# Minibinder designs against a peptidyl-prolyl cis-trans isomerase

The target is a eukaryotic peptidyl-prolyl cis-trans isomerase.

Target sequence: MSQGNVVLETTLGNITLELYWNETPRTCKNFYELSKRGYYNNVKFHRIIHDFMIQGGDPTGTGRGGESIYGGKFEDEITSLKHTGAGILSMANSGPNTNGSQFFITLAPTPHLDKKHTVFGRVSRGMNVVKNMGQVATDGKDQPLDNIMILKAYVE

Starting binder sequence: SEEEAYEFVVRQAEKLAKPEHKEVIEKLWELYKEKKYEEVYNLAMELYQKVLSEEEGGTFVLA

All structures and binding effects here are computed, and none has been measured.

Design 1. Y41R and E55D both alter helix 3 of the starting binder, the first baseline. Tyr41 rests against target Lys116, while Glu55 has no lasting target contact. The design comes out behind in the prediction and has no reliable placement on the target. Arginine may be repelled by Lys116, though the swaps cannot be judged separately.

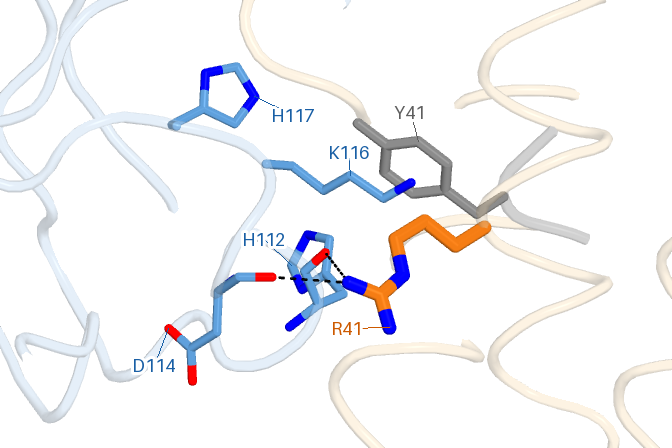
Y41R near target His112, Lys116 and His117, with the old side chain gray, the new one orange and target residues blue. These views use one predicted model apiece and draw its polar contacts as dashes; only those that persist from model to model count as bonds in the text.

Design 2. E23D shortens a helix 2 residue with no regular target contact. L62F changes the binder's C-terminal loop, where the Leu62 backbone hydrogen-bonds to target His112. This is expected to be a weaker binder. Its position is uncertain, possibly because a rigid ring fits less easily than leucine.

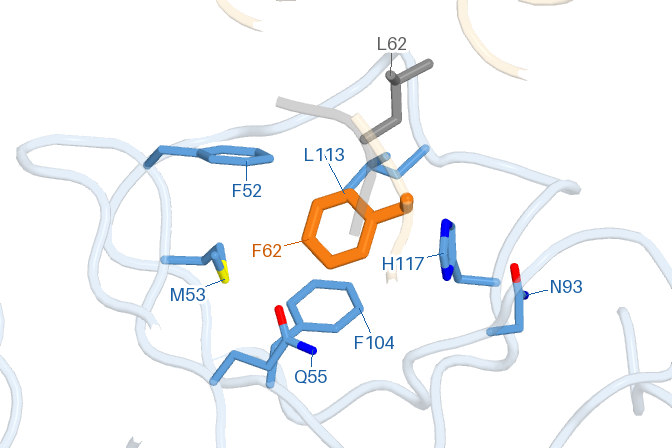
L62F among target Phe52, Met53, Phe104 and Leu113.

Design 3. K15S replaces the helix 1 lysine that forms a salt bridge with target Asp142. G58N replaces a loop glycine that brushes target Gly63, Arg64 and Ser94. The pair falls behind in the prediction, without a dependable bound structure. Losing either the charge pair or glycine's flexibility could be responsible.

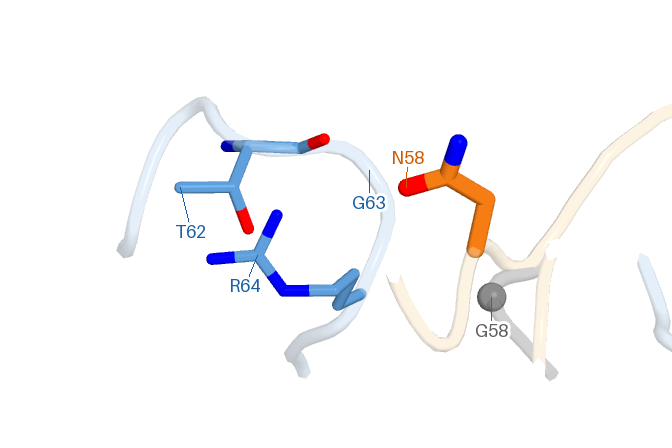
G58N beside target Thr62, Gly63 and Arg64.

Design 4. M45Y changes a helix 3 residue with no consistent target contact. T59D changes a loop residue that lies against target Ala92, Asn93 and Gln102 and hydrogen-bonds through its backbone to target Gln55 and Gly63. The result is expected to be a stronger binder and becomes the baseline. Asp59 keeps those contacts, adding a salt bridge to target Lys73 and a hydrogen bond to target Ser94. Tyr45 hydrogen-bonds to the target's Gly95 backbone, and the binder's Ala63 backbone now bonds to target Arg47. Either swap may help by reaching new polar partners.

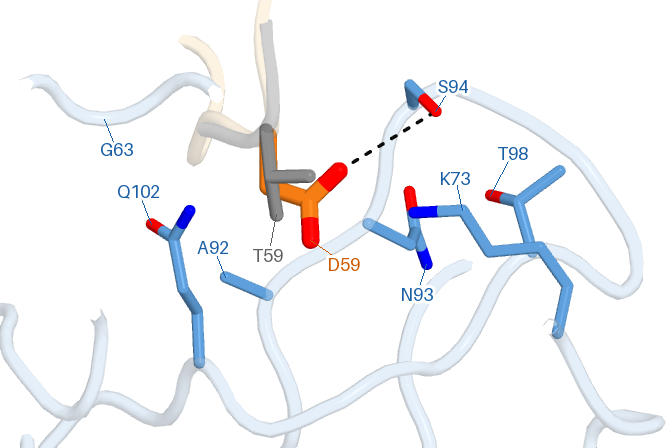
T59D with target Lys73, Ala92, Asn93, Ser94 and Gln102.

Design 5. F8H replaces the helix 1 ring that leans on target Phe52, and D59T restores threonine where aspartate pairs with target Lys73. A much weaker binder is expected, and no trustworthy complex emerges. Threonine cannot form the salt bridge, and polar histidine may be a poorer partner for Phe52.

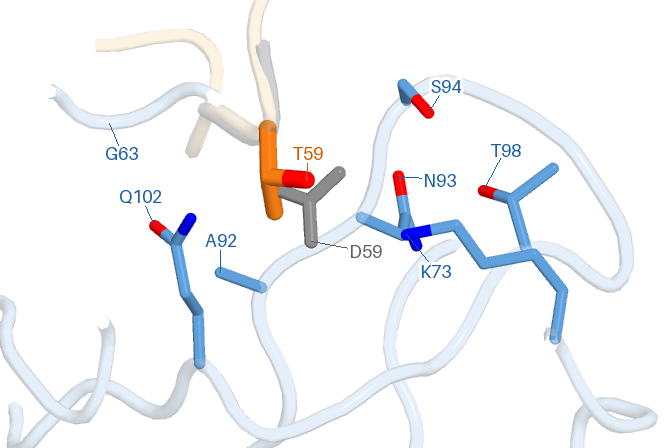
D59T with target Lys73, Asn93, Ser94 and Gln102.

Design 6. E56Y and V61A both sit in the binder's loop. Glu56 grazes target Thr62 and Arg64. Val61 nestles among target Phe52, Met53, Ala92, Phe104 and Leu113, with its backbone bonded to target Arg47. The prediction puts this design far behind and leaves its placement unresolved. Alanine probably underfills the hydrophobic pocket, although Tyr56 may also contribute.

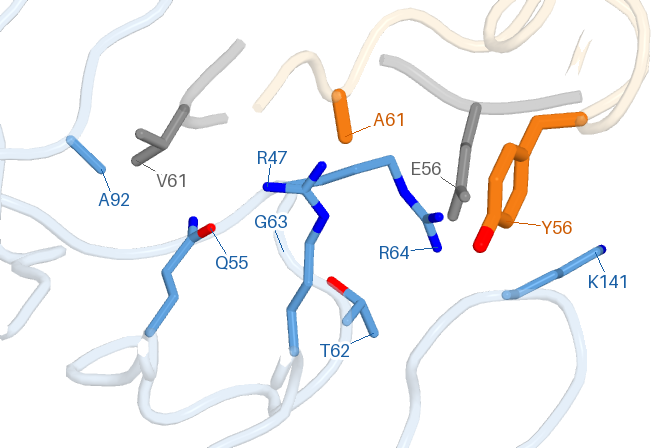
V61A and E56Y, overlaid on the baseline pose, near target Arg47, Gln55, Arg64 and Ala92.

Design 7. F8V alone changes the binder ring that contacts target Phe52. The variant is expected to be a far weaker binder, with no clear docking position. Valine is hydrophobic but short, so the position seems to need phenylalanine's size and nonpolar surface together, which also fits the histidine result.

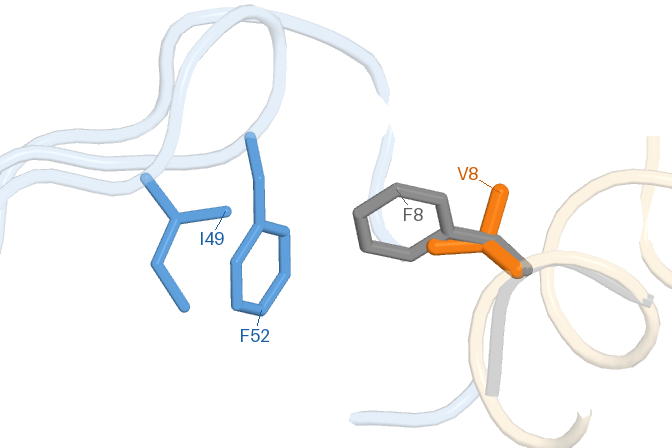
F8V, overlaid on the baseline pose, with target Ile49 and Phe52.

Design 8. K15H changes the partner of target Asp142, and G58W puts a large ring where glycine skims target Gly63, Arg64, Asn93 and Ser94. The design comes out well behind in the prediction, and its contacts cannot be assigned reliably. Histidine is mostly uncharged, and any side chain at 58 may crowd the loop. As in design 3, these effects are entangled.

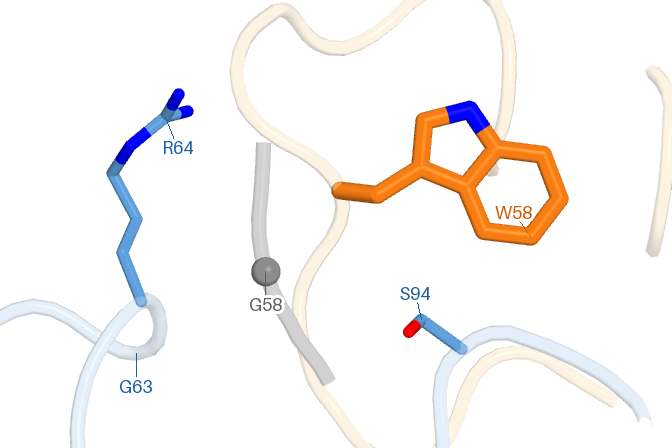
G58W beside target Gly63, Arg64 and Ser94.

Design 9. K15R keeps a positive charge where lysine meets target Asp142, while Y41L replaces the ring lying along target Lys116. This is expected to be a much weaker binder, and its bound arrangement is uncertain. Both replacements of Tyr41 remove an aromatic face that may suit the lysine, but neither is tested alone.

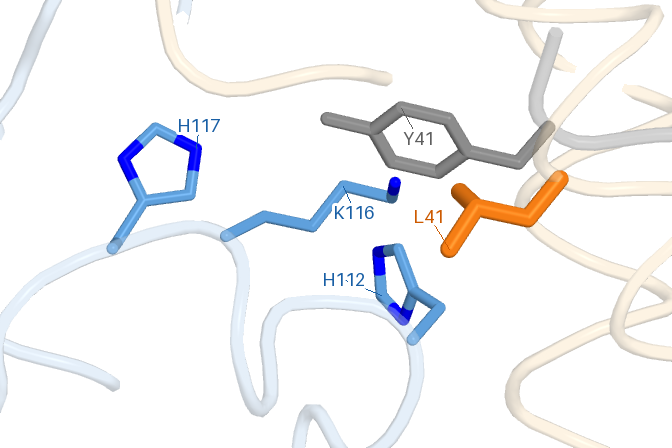
Y41L near target His112, Lys116 and His117.

Design 10. F60I and A63Q alter the end of the loop. Phe60 shares a backbone hydrogen bond with target Asn93, and Ala63 touches target Phe52 while its backbone bonds to target Arg47. In the prediction the pair lands far behind, with no settled binding mode. Branching at 60 or bulk at 63 might disturb these backbone bonds.

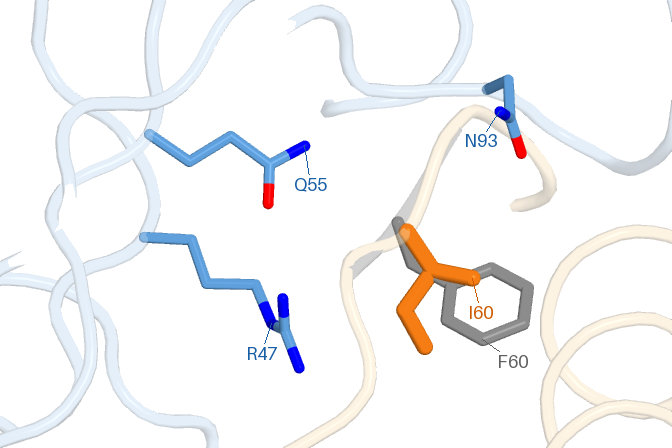
F60I with target Arg47, Gln55 and Asn93.

Design 11. A5Y enlarges the helix 1 alanine tucked against target Pro111 and His112. G57S changes a loop glycine in light contact with target Gly63 and Arg64. The expectation is a far weaker binder, and the model cannot place it with confidence. Tyrosine may not fit beneath the helix, or serine may restrict the loop.

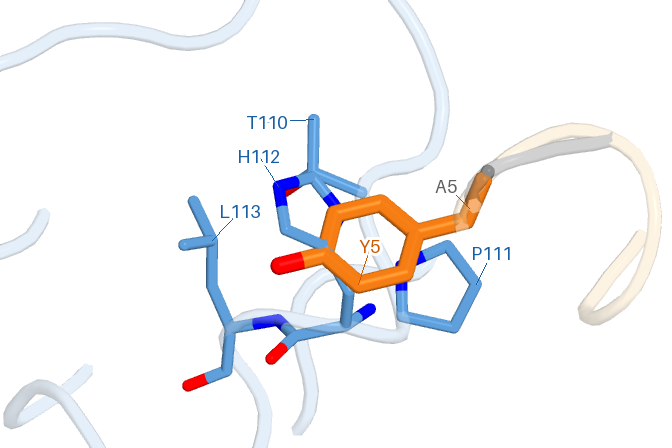
A5Y, overlaid on the baseline pose, with target Thr110, Pro111, His112 and Leu113.

Design 12. E56S shortens the loop glutamate that grazes target Thr62 and Arg64. A63G removes the methyl group from the terminal residue, which contacts target Phe52 and Arg47. The design comes out ahead in the prediction, and both swaps enter the baseline. Ser56 settles against Arg64, and the binder's Gly63 keeps the backbone bond to Arg47 but loses the Phe52 contact. Smaller residues may let the loop seat more comfortably, though neither swap is isolated.

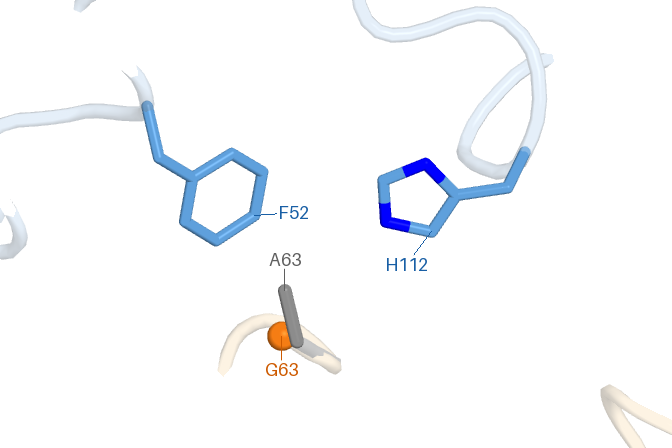
A63G near target Phe52 and His112.

Design 13. Q12R changes a helix 1 glutamine that only just reaches target Ile49 and Asp142. It is expected to be a stronger binder and is carried forward. Arg12 lies against Ile49 and forms a salt bridge with Asp142, while binder Lys15 loses its own. Arginine's long chain and charged tip apparently suit this mixed surface enough to offset the nearby positive charge of target Arg47.

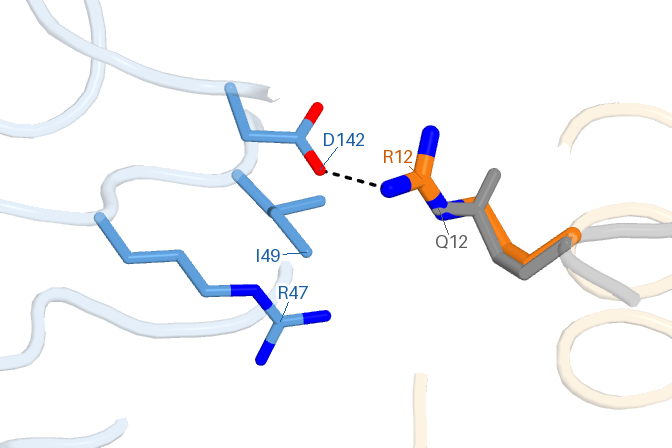
Q12R with target Arg47, Ile49 and Asp142.

Design 14. A5N puts a polar side chain where alanine meets target Pro111 and His112. The design drops far behind in the prediction, and the binder shifts. Its Asn5, Tyr6 and Val9 now contact target Pro109, with Tyr6 and Val9 leaving His112, and its Phe8 moves from target Phe52 to Asp51. The original seat probably has little room for anything larger than alanine.

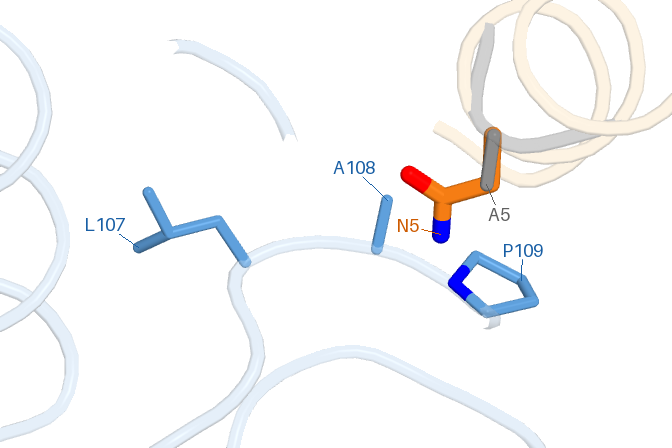
A5N, with the baseline binder overlaid on the new pose, near target Leu107, Ala108 and Pro109.

Design 15. L62N and G63W replace the binder's last two residues, whose backbones bond to target His112 and Arg47 respectively. A much weaker binder is expected. Asn62 hydrogen-bonds to Arg47 and sits among target Phe52, Met53 and Phe104, while Trp63 keeps the Arg47 bond and touches target Phe52 and His112. Binder Phe8 gains target Ile49 and Lys15 regains Asp142, but Asp59 loses its backbone bonds to target Gln55 and Gly63 and its contact with Ala92. The loop seems to have slipped, putting a polar residue in the pocket that suits Val61.

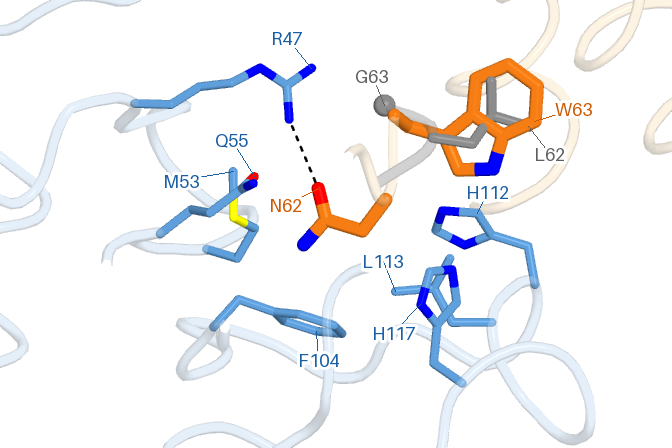
L62N and G63W among target Arg47, Met53, Phe104 and His112.

Design 16. Y45K replaces the tyrosine that hydrogen-bonds to the backbone of target Ser94 and Gly95. F60L replaces a residue that rests on target Arg47 and shares a backbone bond with Asn93. The design finishes far behind in the prediction, with no credible placement. Losing the tyrosine hydroxyl could matter, as could losing the ring against Arg47, which isoleucine also lacks.

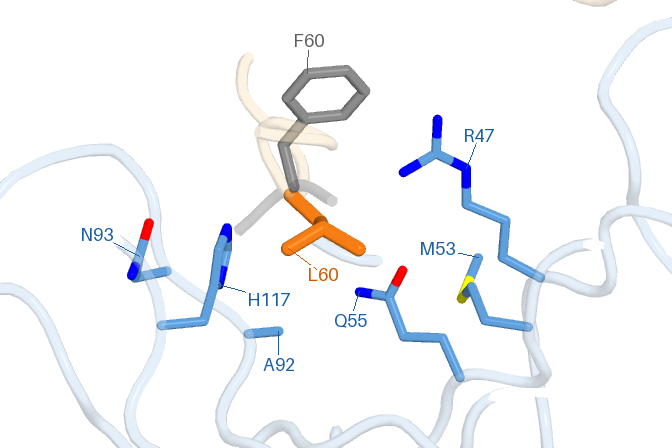
F60L with target Arg47, Gln55, Ala92 and Asn93.

Design 17. Y48F removes the hydroxyl from a helix 3 tyrosine in marginal contact with target Arg47. L62F again changes the residue whose backbone bonds to target His112. This is expected to be a far weaker binder, and its position is unresolved. Phe62 is shared with design 2, which casts suspicion on it without clearing Phe48.

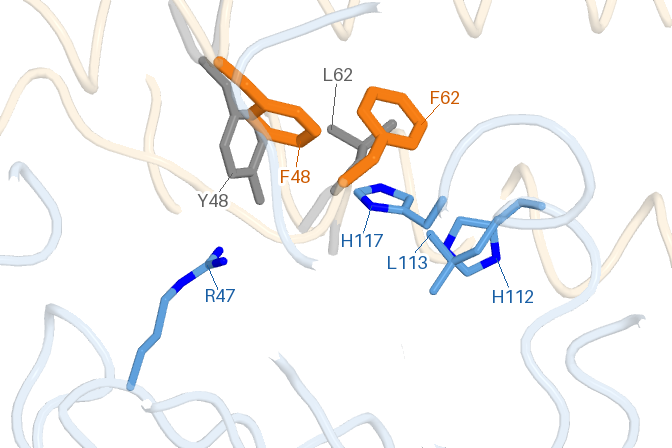
L62F and Y48F near target Arg47, His112, Leu113 and His117.

Design 18. A5F introduces a nonpolar ring where alanine fits against target Pro111 and His112. It comes out far behind in the prediction. Phe5 loses the Pro111 contact and only skims His112. With asparagine and tyrosine also in losing designs, size looks like the limit here, whatever the polarity.

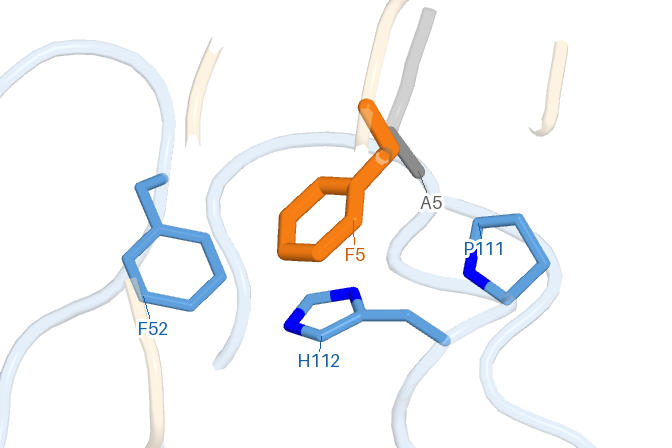
A5F with target Phe52, Pro111 and His112.

The best overall is design 13, carrying Q12R, M45Y, E56S, T59D and A63G. It is expected to be a much stronger binder than the start, and its interface is modelled with confidence.

Final binder sequence: SEEEAYEFVVRRAEKLAKPEHKEVIEKLWELYKEKKYEEVYNLAYELYQKVLSEESGGDFVLG

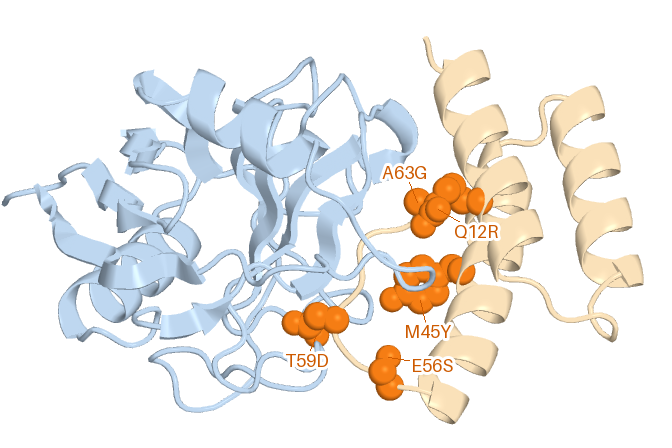
The final complex, with the target pale blue, the binder pale orange and side chains that differ from the start as orange spheres.

The predictions favor a binder whose residues 59 to 63 make backbone hydrogen bonds to target Gln55, Gly63, Asn93, Arg47 and His112, with Val61 filling the hydrophobic pocket. Better designs keep Phe60 and Leu62 and have small residues at 56 to 58 and 63. They also carry Asp59, although its salt bridge to target Lys73 is absent from the final model.

On helix 1, single swaps give the clearest predicted preferences: a small residue at 5 against target Pro111 and His112, phenylalanine at 8 against Phe52, and arginine at 12 reaching Ile49 and Asp142. Binder Tyr6 and Val9 also contact His112. On helix 3, Glu38 and Tyr41 flank target Lys116, and Tyr45 bonds to the backbone of target Ser94 and Gly95.

The predictions argue most directly against enlarging the binder's Ala5 or shrinking its Phe8. With the caveat that the evidence comes from paired swaps, they also disfavor shrinking Val61, adding bulk to the loop, and removing the rings at 41, 45 and 60.